# Fitting a helical minibinder to a DUF1798 family protein

This site on a DUF1798 family protein poses a mixed chemical problem. Exposed phenylalanines and valines lie among carboxylates, lysines and small polar groups, so a binder has to cover the greasy parts without stranding the polar ones away from water. Here a 94-residue minibinder approaches it with its third and fourth helices.

Target sequence: MLQQCIESLMNDIIRIEHYFKASKDGQQFNFVMDIQPFTEKVDKHLSMLENYKVQVISLPLMNEKKYQLMIAHIKDLSVSCFFSKTSKKVFIDQFKAVKHELHYLNRMINT

Starting binder: GVEFDKEEILAIEDKDEAIQKLTEIKKEIRGEYEEIKEFGAEEEDKEEFIEDVEEYIDIVAELVKKAADEGSVAEVRKLLALNGSALRIVKDLR

Predicted structure:
């Protein structure tokens, strides 16, 4: 269901924010044990969302361009959250944009 | 087996060239895996193949570290995509 896809991605961005804070605090992440399995989970959730693309882009404040940008931002964030060199400003700007879009989608499917 | 040299791959300066080389090696790994699943293999040969795949995974992990140090999210994502099936092959055969 579209609702479950959106909820999964909202949970993913909560984890993304956690990883970002941990990496800025000096936590090191293992590629095989930490990074790869998380990014594969996020990518799976994005592939599930793709099944509902037509429904999502039909919403009043959505379109193909915004949809693709949201997907691209989530993909970038799912990787960059693990690296201490990631720009805080760039990360926060992308994170807020994704969070806003996911909350909009969540509101629209609950009405 | 699948033949490649870790030091040769890590010495490649052009990252697009390194990724292309790893893509070709991934195809060879997939092919060998499929032959093992279809026809079976001696335990010694299977263990040698697993070790080759584990070396591939190690190479990818080193390149991910380099890409992360340069801030190249796009390169990290390409490397993660290459590595996913290799990890599943090791898990399946072990």
């Amino acid at each position: 269901m579209l609702q479950q896809c959106i909820e999964s991605l909202m949970n993913d961005i909560i984890r993304i924010e956690h990883y970002f804070k941990a990496s800025k605090d000096g936590q090191q992440f293992n590629f095989v044990m930490d990074i790869q399995p998380f990014t594969e989970k996020v990518d799976k959730h994005l592939s599930m969302l793709e099944n509902y693309k037509v429904q999502v882009i039909s919403l009043p404040l959505m379109n193909e361009k915004k949809y693709q940008l949201m997907i691209a931002h989530i993909k970038d964030l799912s990787v960059s959250c693990f690296f201490s060199k990631t720009s805080k400003k760039v990360f926060i700007d992308q994170f807020k944009a994704v969070k806003h879009e996911l909350h909009y989608l969540n509101r629209m499917i609950n009405t | 087996g699948v033949e490649f040299d870790k030091e040769e791959i890590l010495a490649i300066e052009d990252k697009d060239e390194a990724i292309q080389k790893l893509t070709e090696i991934k195809k060879e790994i997939r092919g060998e895996y499929e032959e093992i699943k279809e026809f079976g293999a001696e335990e010694e040969d299977k263990e040698e193949f697993i070790e080759d795949v584990e070396e591939y995974i190690d190479i990818v992990a080193e390149l991910v570290k380099k890409a992360a140090d340069e801030g190249s999210v796009a390169e990290v994502r390409k490397l993660l995509a290459l590595n996913g099936s290799a990890l599943r092959i090791v898990k399946d055969l072990r």

Nothing here has been measured: every structure and every effect on binding is a computed prediction. Each design is compared with the parent sequence, meaning the best one so far, and mutations are always in the binder.

## Helix 2 and the polar patch facing helix 4

The first design is E32M, at a helix 2 glutamate with no lasting contact with the target. It would seem that E32M leaves predicted affinity where it was. The methionine stays clear of the target too, and the parent sequence is kept.

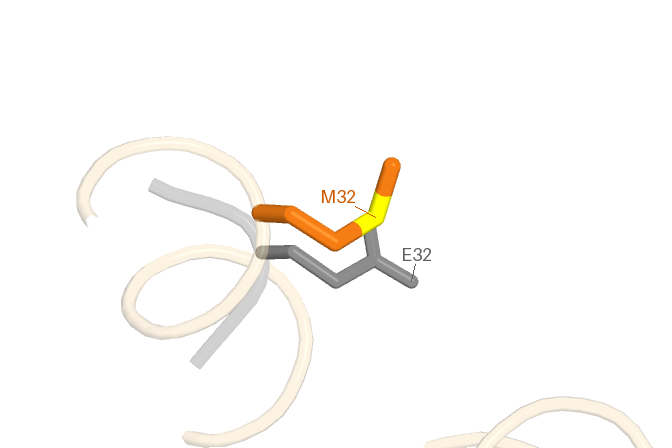
E32M, with the old side chain gray and the new one orange; target residues, blue in close-ups, are too distant to be drawn here. Dashes in these pictures mark polar contacts in a single prediction; only those that persist from model to model count as bonds in the text.

R77Y changes a helix 4 arginine that forms a salt bridge with target D43 and hydrogen bonds to S78 and the K75 backbone. It also rests against target V79 and K75, despite that lysine's like charge. Following R77Y, the target is predicted to be bound far worse than by the parent sequence. No reliable pose emerges, but tyrosine cannot supply the salt bridge, which is a likely part of the cost.

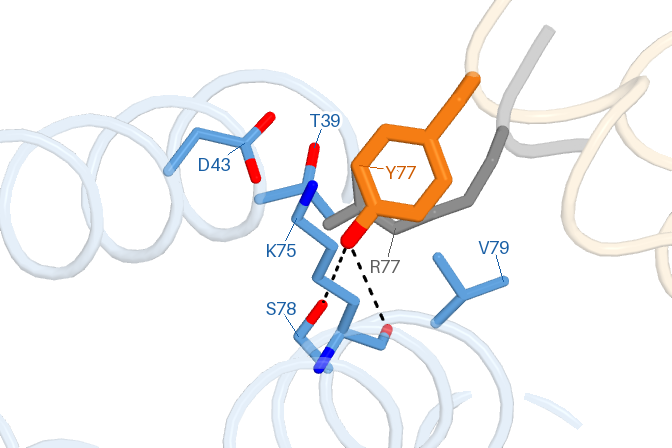
R77Y beside target T39, D43, K75, S78 and V79.

Let's talk about K26L, at a helix 2 lysine that does not consistently reach the target. It doesn't change computed binding. Leucine finds no partner either, presumably because the position is too remote, and it is not kept.

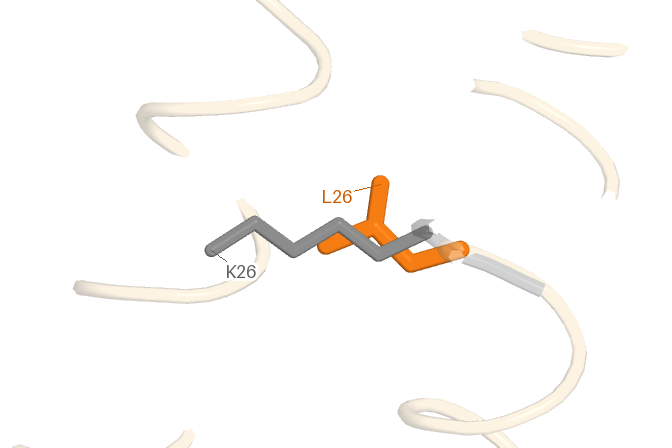
K26L, with no target residue near enough to draw.

R77D reverses the charge of the arginine that pairs with target D43. This variant is expected to bind far less strongly. Its placement is uncertain, though aspartate looks too short for the arginine's hydrogen bonds and would probably repel D43.

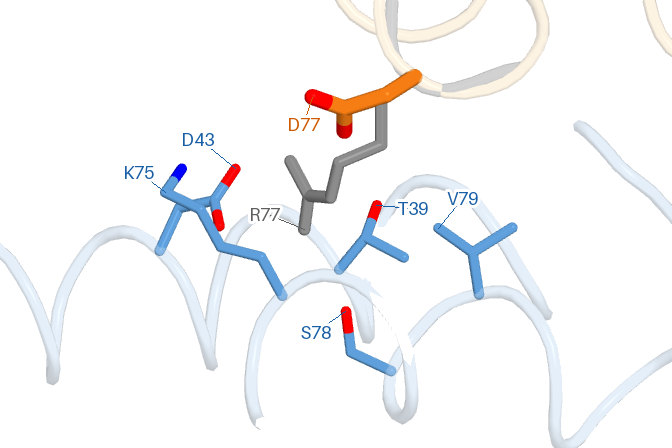
R77D laid onto the earlier pose, with target T39, D43, K75, S78 and V79.

## Around target F83 and V79

A68L enlarges a helix 3 alanine that lies against target F83. The prediction for A68L on the target: a probable wash. Leucine meets the same ring, and binder N83 adds packing against target Q36. Extra hydrocarbon seems tolerated here without being useful, so alanine stays.

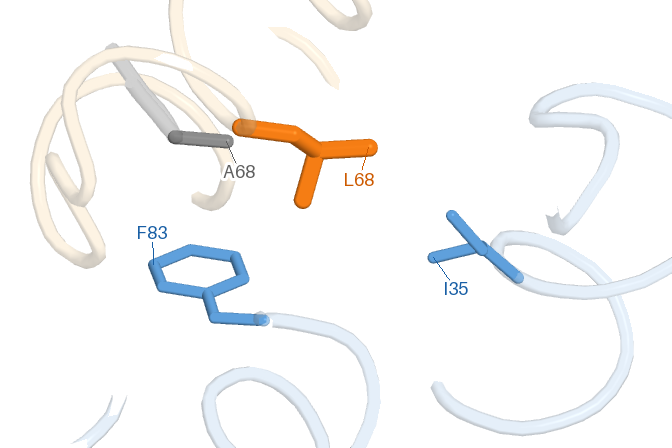
A68L with target I35 and F83.

V76F puts a ring in place of a helix 4 valine nestled against target V79 and F83. It would seem that V76F leaves modelled affinity lower. There is no trustworthy pose to inspect, but one plausible reading is that phenylalanine overfills the space.

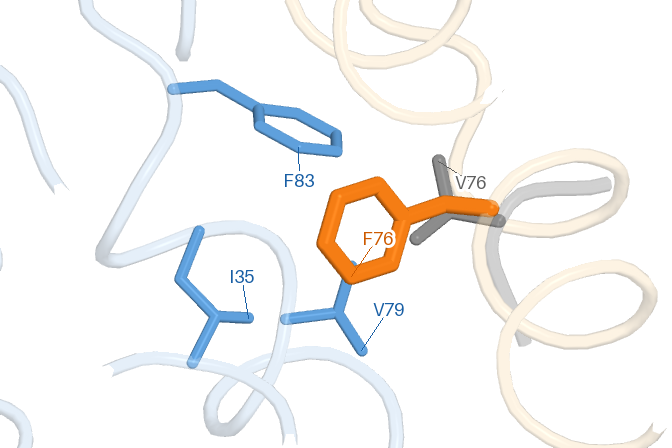
V76F with target I35, V79 and F83.

R77I+N83L makes two polar helix 4 residues aliphatic. The arginine bridges to target D43, while the asparagine touches target F31 and hydrogen bonds to Q36. Following this pair, the target is expected to be bound far worse than by the parent sequence. The complex is poorly defined. Neither new side chain can hydrogen bond, a likely handicap, although their shares of the loss cannot be separated.

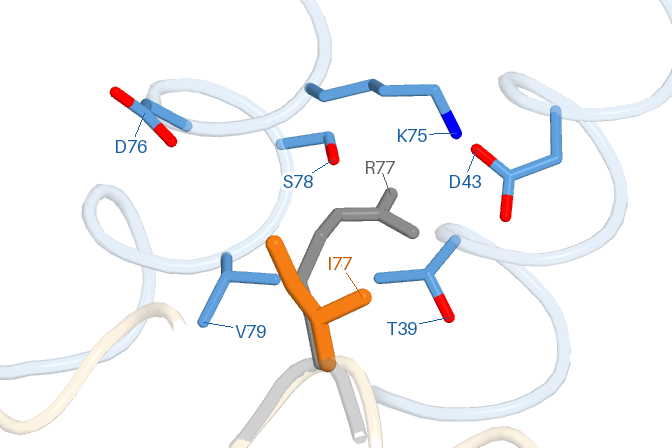
R77I laid onto the earlier pose, with target T39, D43, K75, D76, S78 and V79.

Consider A61V+R77H, which enlarges a helix 3 alanine touching target F31 and shortens the partner of target D43. It hurts predicted binding and gives no dependable pose. Histidine is mostly neutral and probably a poor stand-in for arginine, but the valine's own effect is unknown.

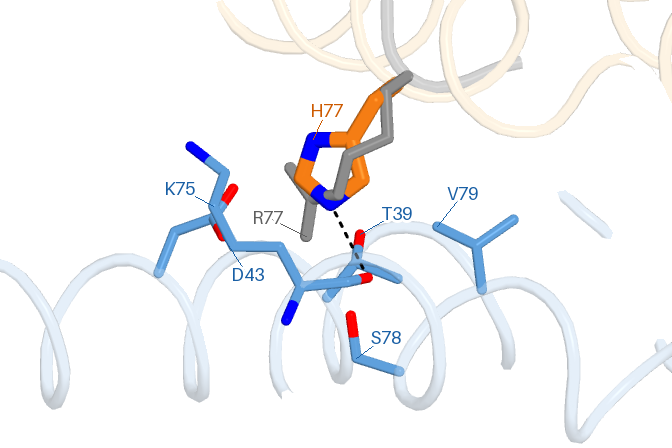
R77H with target T39, D43, K75, S78 and V79.

A68V+R77F replaces the alanine on target F83 and the arginine that links target D43, K75 and S78. The variant is predicted to bind far less strongly, and it cannot be placed with confidence. The valine is not tested alone, but every design lacking R77 fares worse, which suggests a need for its long, cationic hydrogen bond donor. The starting binder remains the parent sequence.

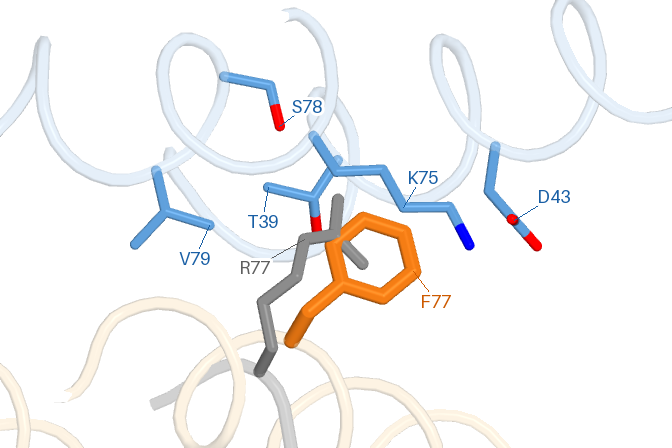
R77F with target T39, D43, K75, S78 and V79.

## Target F31 and the V32/Q36 surface

V64A trims a helix 3 valine that sits against target F31. The computed verdict for V64A on the target: a large improvement. Alanine still touches F31 and no new contact appears, so the contacts do not explain the gain. Losing two methyl groups may ease crowding at the ring, and alanine also suits a helix better than branched valine does. V64A enters the parent sequence.

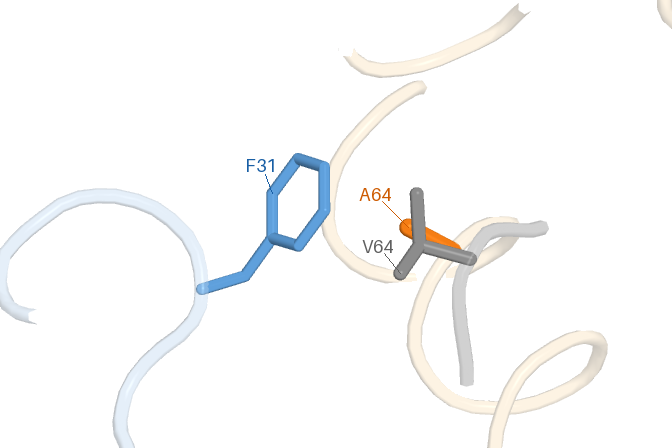
V64A with target F31.

L79F+L87V alters two helix 4 leucines. In this parent sequence, L79 only grazes target F31, while L87 rests on Q36. It would seem that the pair leaves predicted affinity lower. F79 still only grazes the ring, and V87 scarcely reaches target V32 and Q36. Binder V73 also loses its packing with target S80, as does binder V76 with target F83. Valine may be too short, though either mutation could contribute.

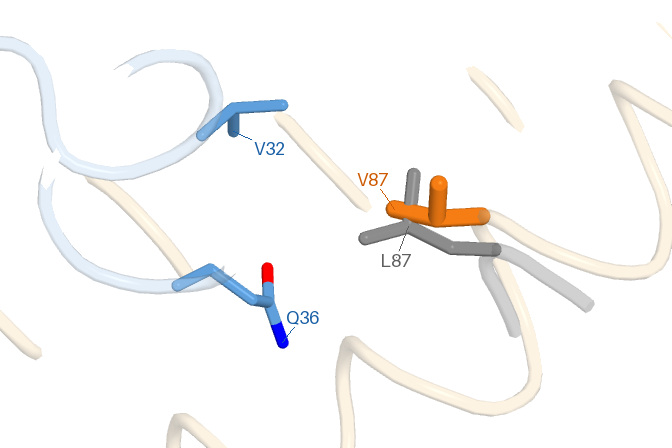
L87V with target V32 and Q36.

L79F+G84H makes the same change near target F31 and adds a side chain to a helix 4 glycine that skims target Q36 and E40. Following these mutations, the target is modelled as bound about as well as by the parent sequence. F79 remains marginal, and H84 hydrogen bonds to E40. Meanwhile, binder R88 loses its salt bridge to that glutamate and binder N83 comes off F31. Gains and losses may simply cancel, and neither mutation is kept.

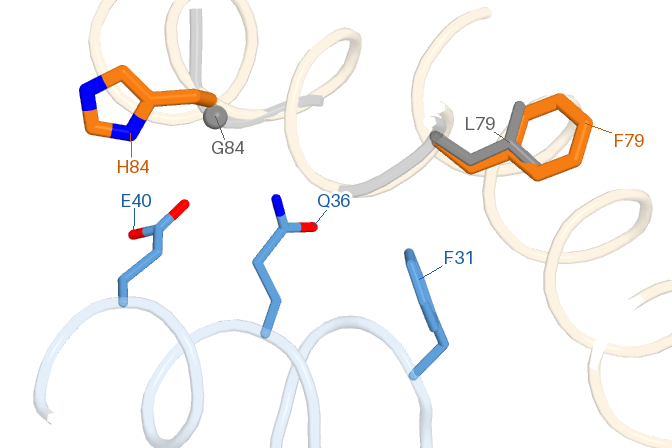
L79F+G84H with target F31, Q36 and E40.

Let's talk about A68E+L87M, which replaces the alanine on target F83 and the leucine on target Q36. It helps predicted binding. E68 keeps the F83 contact, and M87 lies across both V32 and Q36. Binder K65 gains a hydrogen bond to target Q28, and binder N83 now packs against Q36.

Flexible methionine may follow this surface better than leucine, while glutamate can offer its methylenes to the ring and leave its charge in water. Neither can take sole credit, and both join V64A in the parent sequence.

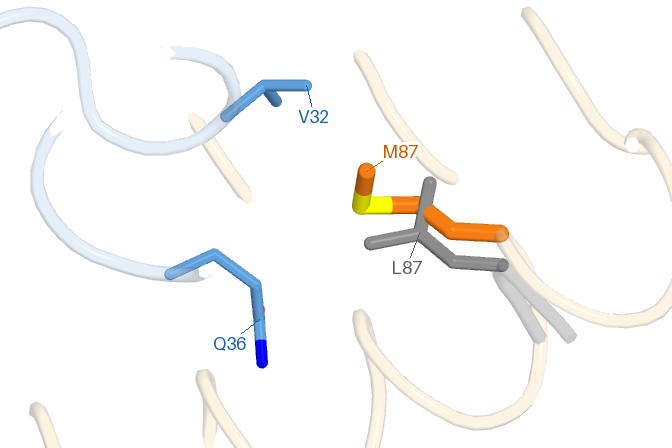
L87M with target V32 and Q36.

## The ends of helix 3 and the turn into helix 4

E48L removes a charge early in helix 3, where the glutamate has no stable partner on the target. The variant is expected to bind about as strongly as the parent sequence. Leucine also stays out of the interface, which likely explains the result, and it is not adopted.

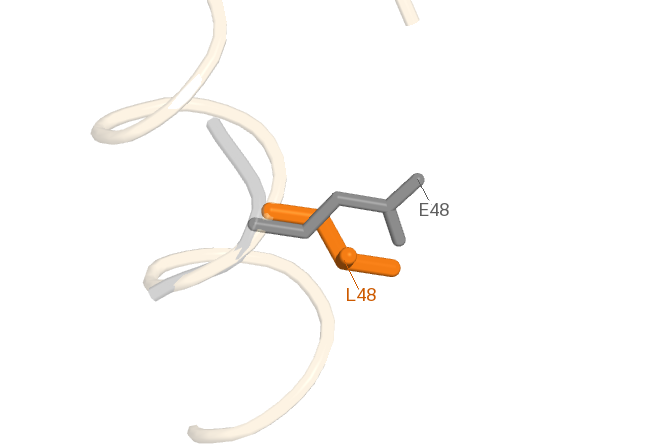
E48L, with no target residue close enough to show.

V73L lengthens a valine near the start of helix 4 that currently touches target V79, S80 and F83. The prediction for V73L on the target: a large impairment. Leucine keeps V79 and F83 but trades S80 for D76. Farther away, binder A61 loses its packing with target F31, and binder N83 its packing with Q36. Those distant losses suggest that one extra carbon shifts how both helices sit.

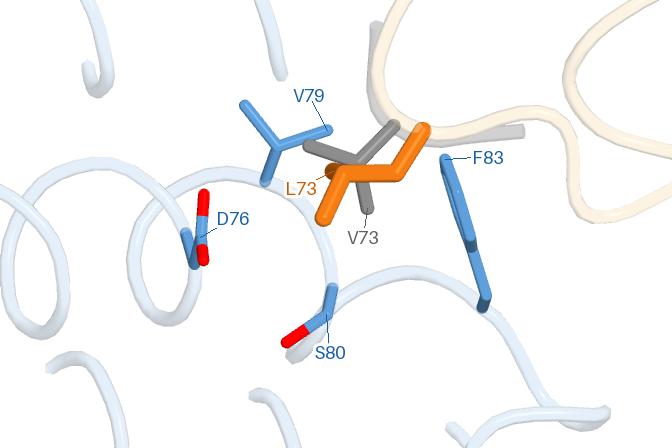
V73L with target D76, V79, S80 and F83.

G71L changes a glycine in the loop between helices 3 and 4, which only brushes target F83 and K85. It would seem that G71L leaves computed affinity higher. L71 and E68 each gain a backbone hydrogen bond to target K85. Binder K65 loses its bond to Q28, and V73 gives up target S80 and F83. Since the new bonds use the backbone, leucine may act by favoring a loop shape that presents it to K85. The mutation is carried forward.

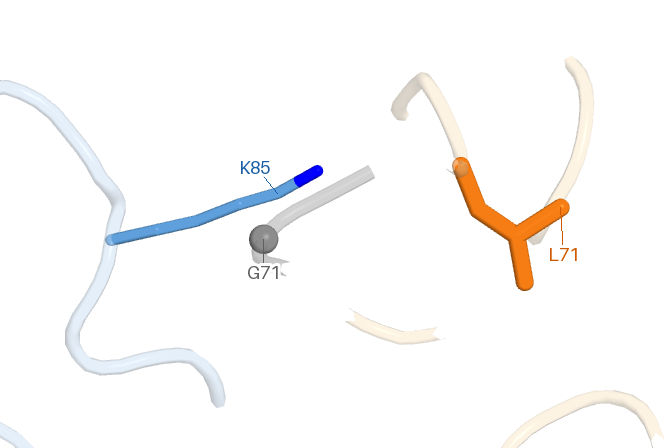
G71L with target K85, the old binder laid onto the new pose.

D69P+M87V changes a helix 3 aspartate whose backbone hydrogen bonds to target K85, along with the methionine covering target V32 and Q36. Following the pair, the target is predicted to be bound far worse than by the parent sequence. P69 keeps the backbone bond, but V87 makes only glancing contact with Q36. Binder N83 regains target F31 and R88 its salt bridge with E40, evidently without making up the difference. Proline may strain the helix end, and valine again looks too short, but neither effect is isolated.

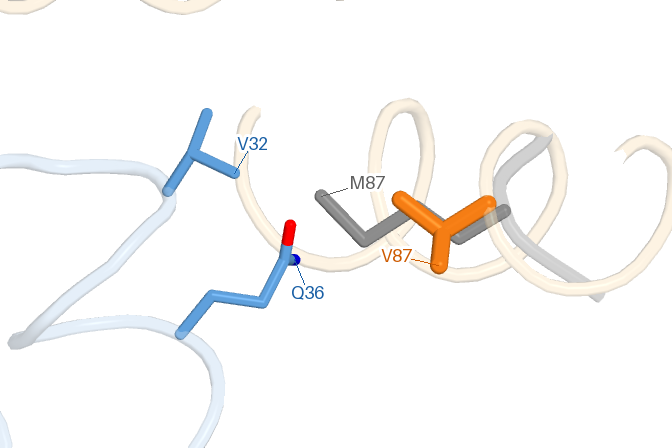
M87V with target V32 and Q36.

## The interface as a whole

The best design is V64A+A68E+G71L+L87M, predicted to bind far better than the starting binder, with a confidently modelled interface.

Final sequence: GVEFDKEEILAIEDKDEAIQKLTEIKKEIRGEYEEIKEFGAEEEDKEEFIEDVEEYIDIVAELAKKAEDELSVAEVRKLLALNGSAMRIVKDLR

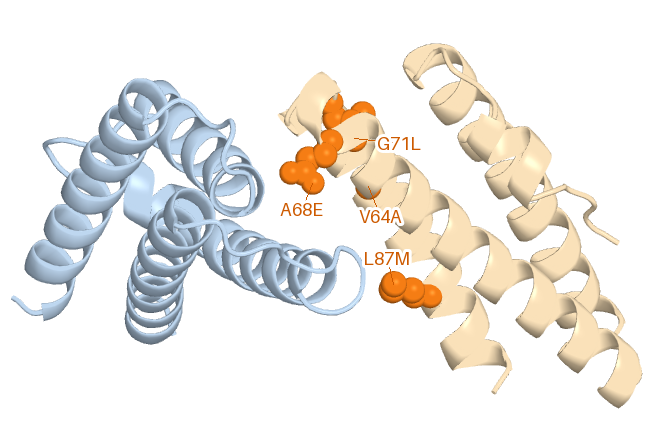
The final complex, with the target pale blue, the binder pale orange and side chains that differ from the start as orange spheres.

The predictions favor arginine at binder position 77, where it reaches target D43, S78 and the K75 backbone. Around it they favor closely fitted nonpolar residues: alanines at 61 and 64 against target F31, and valines at 73 and 76 against target V79, with V76 also meeting F83. Binder L80, never varied, spans target F31, I35, Q36 and T39.

At the edges, the predictions favor leucine at 71, in a turn whose backbone engages target K85. They also favor methionine at 87 together with glutamate at 68, which are supported only as a pair. They argue against replacing R77 or adding bulk at 64, 73 or 76 and, less certainly, against valine at 87 or proline at 69. Making the remote positions 26, 32 and 48 hydrophobic brings no predicted benefit.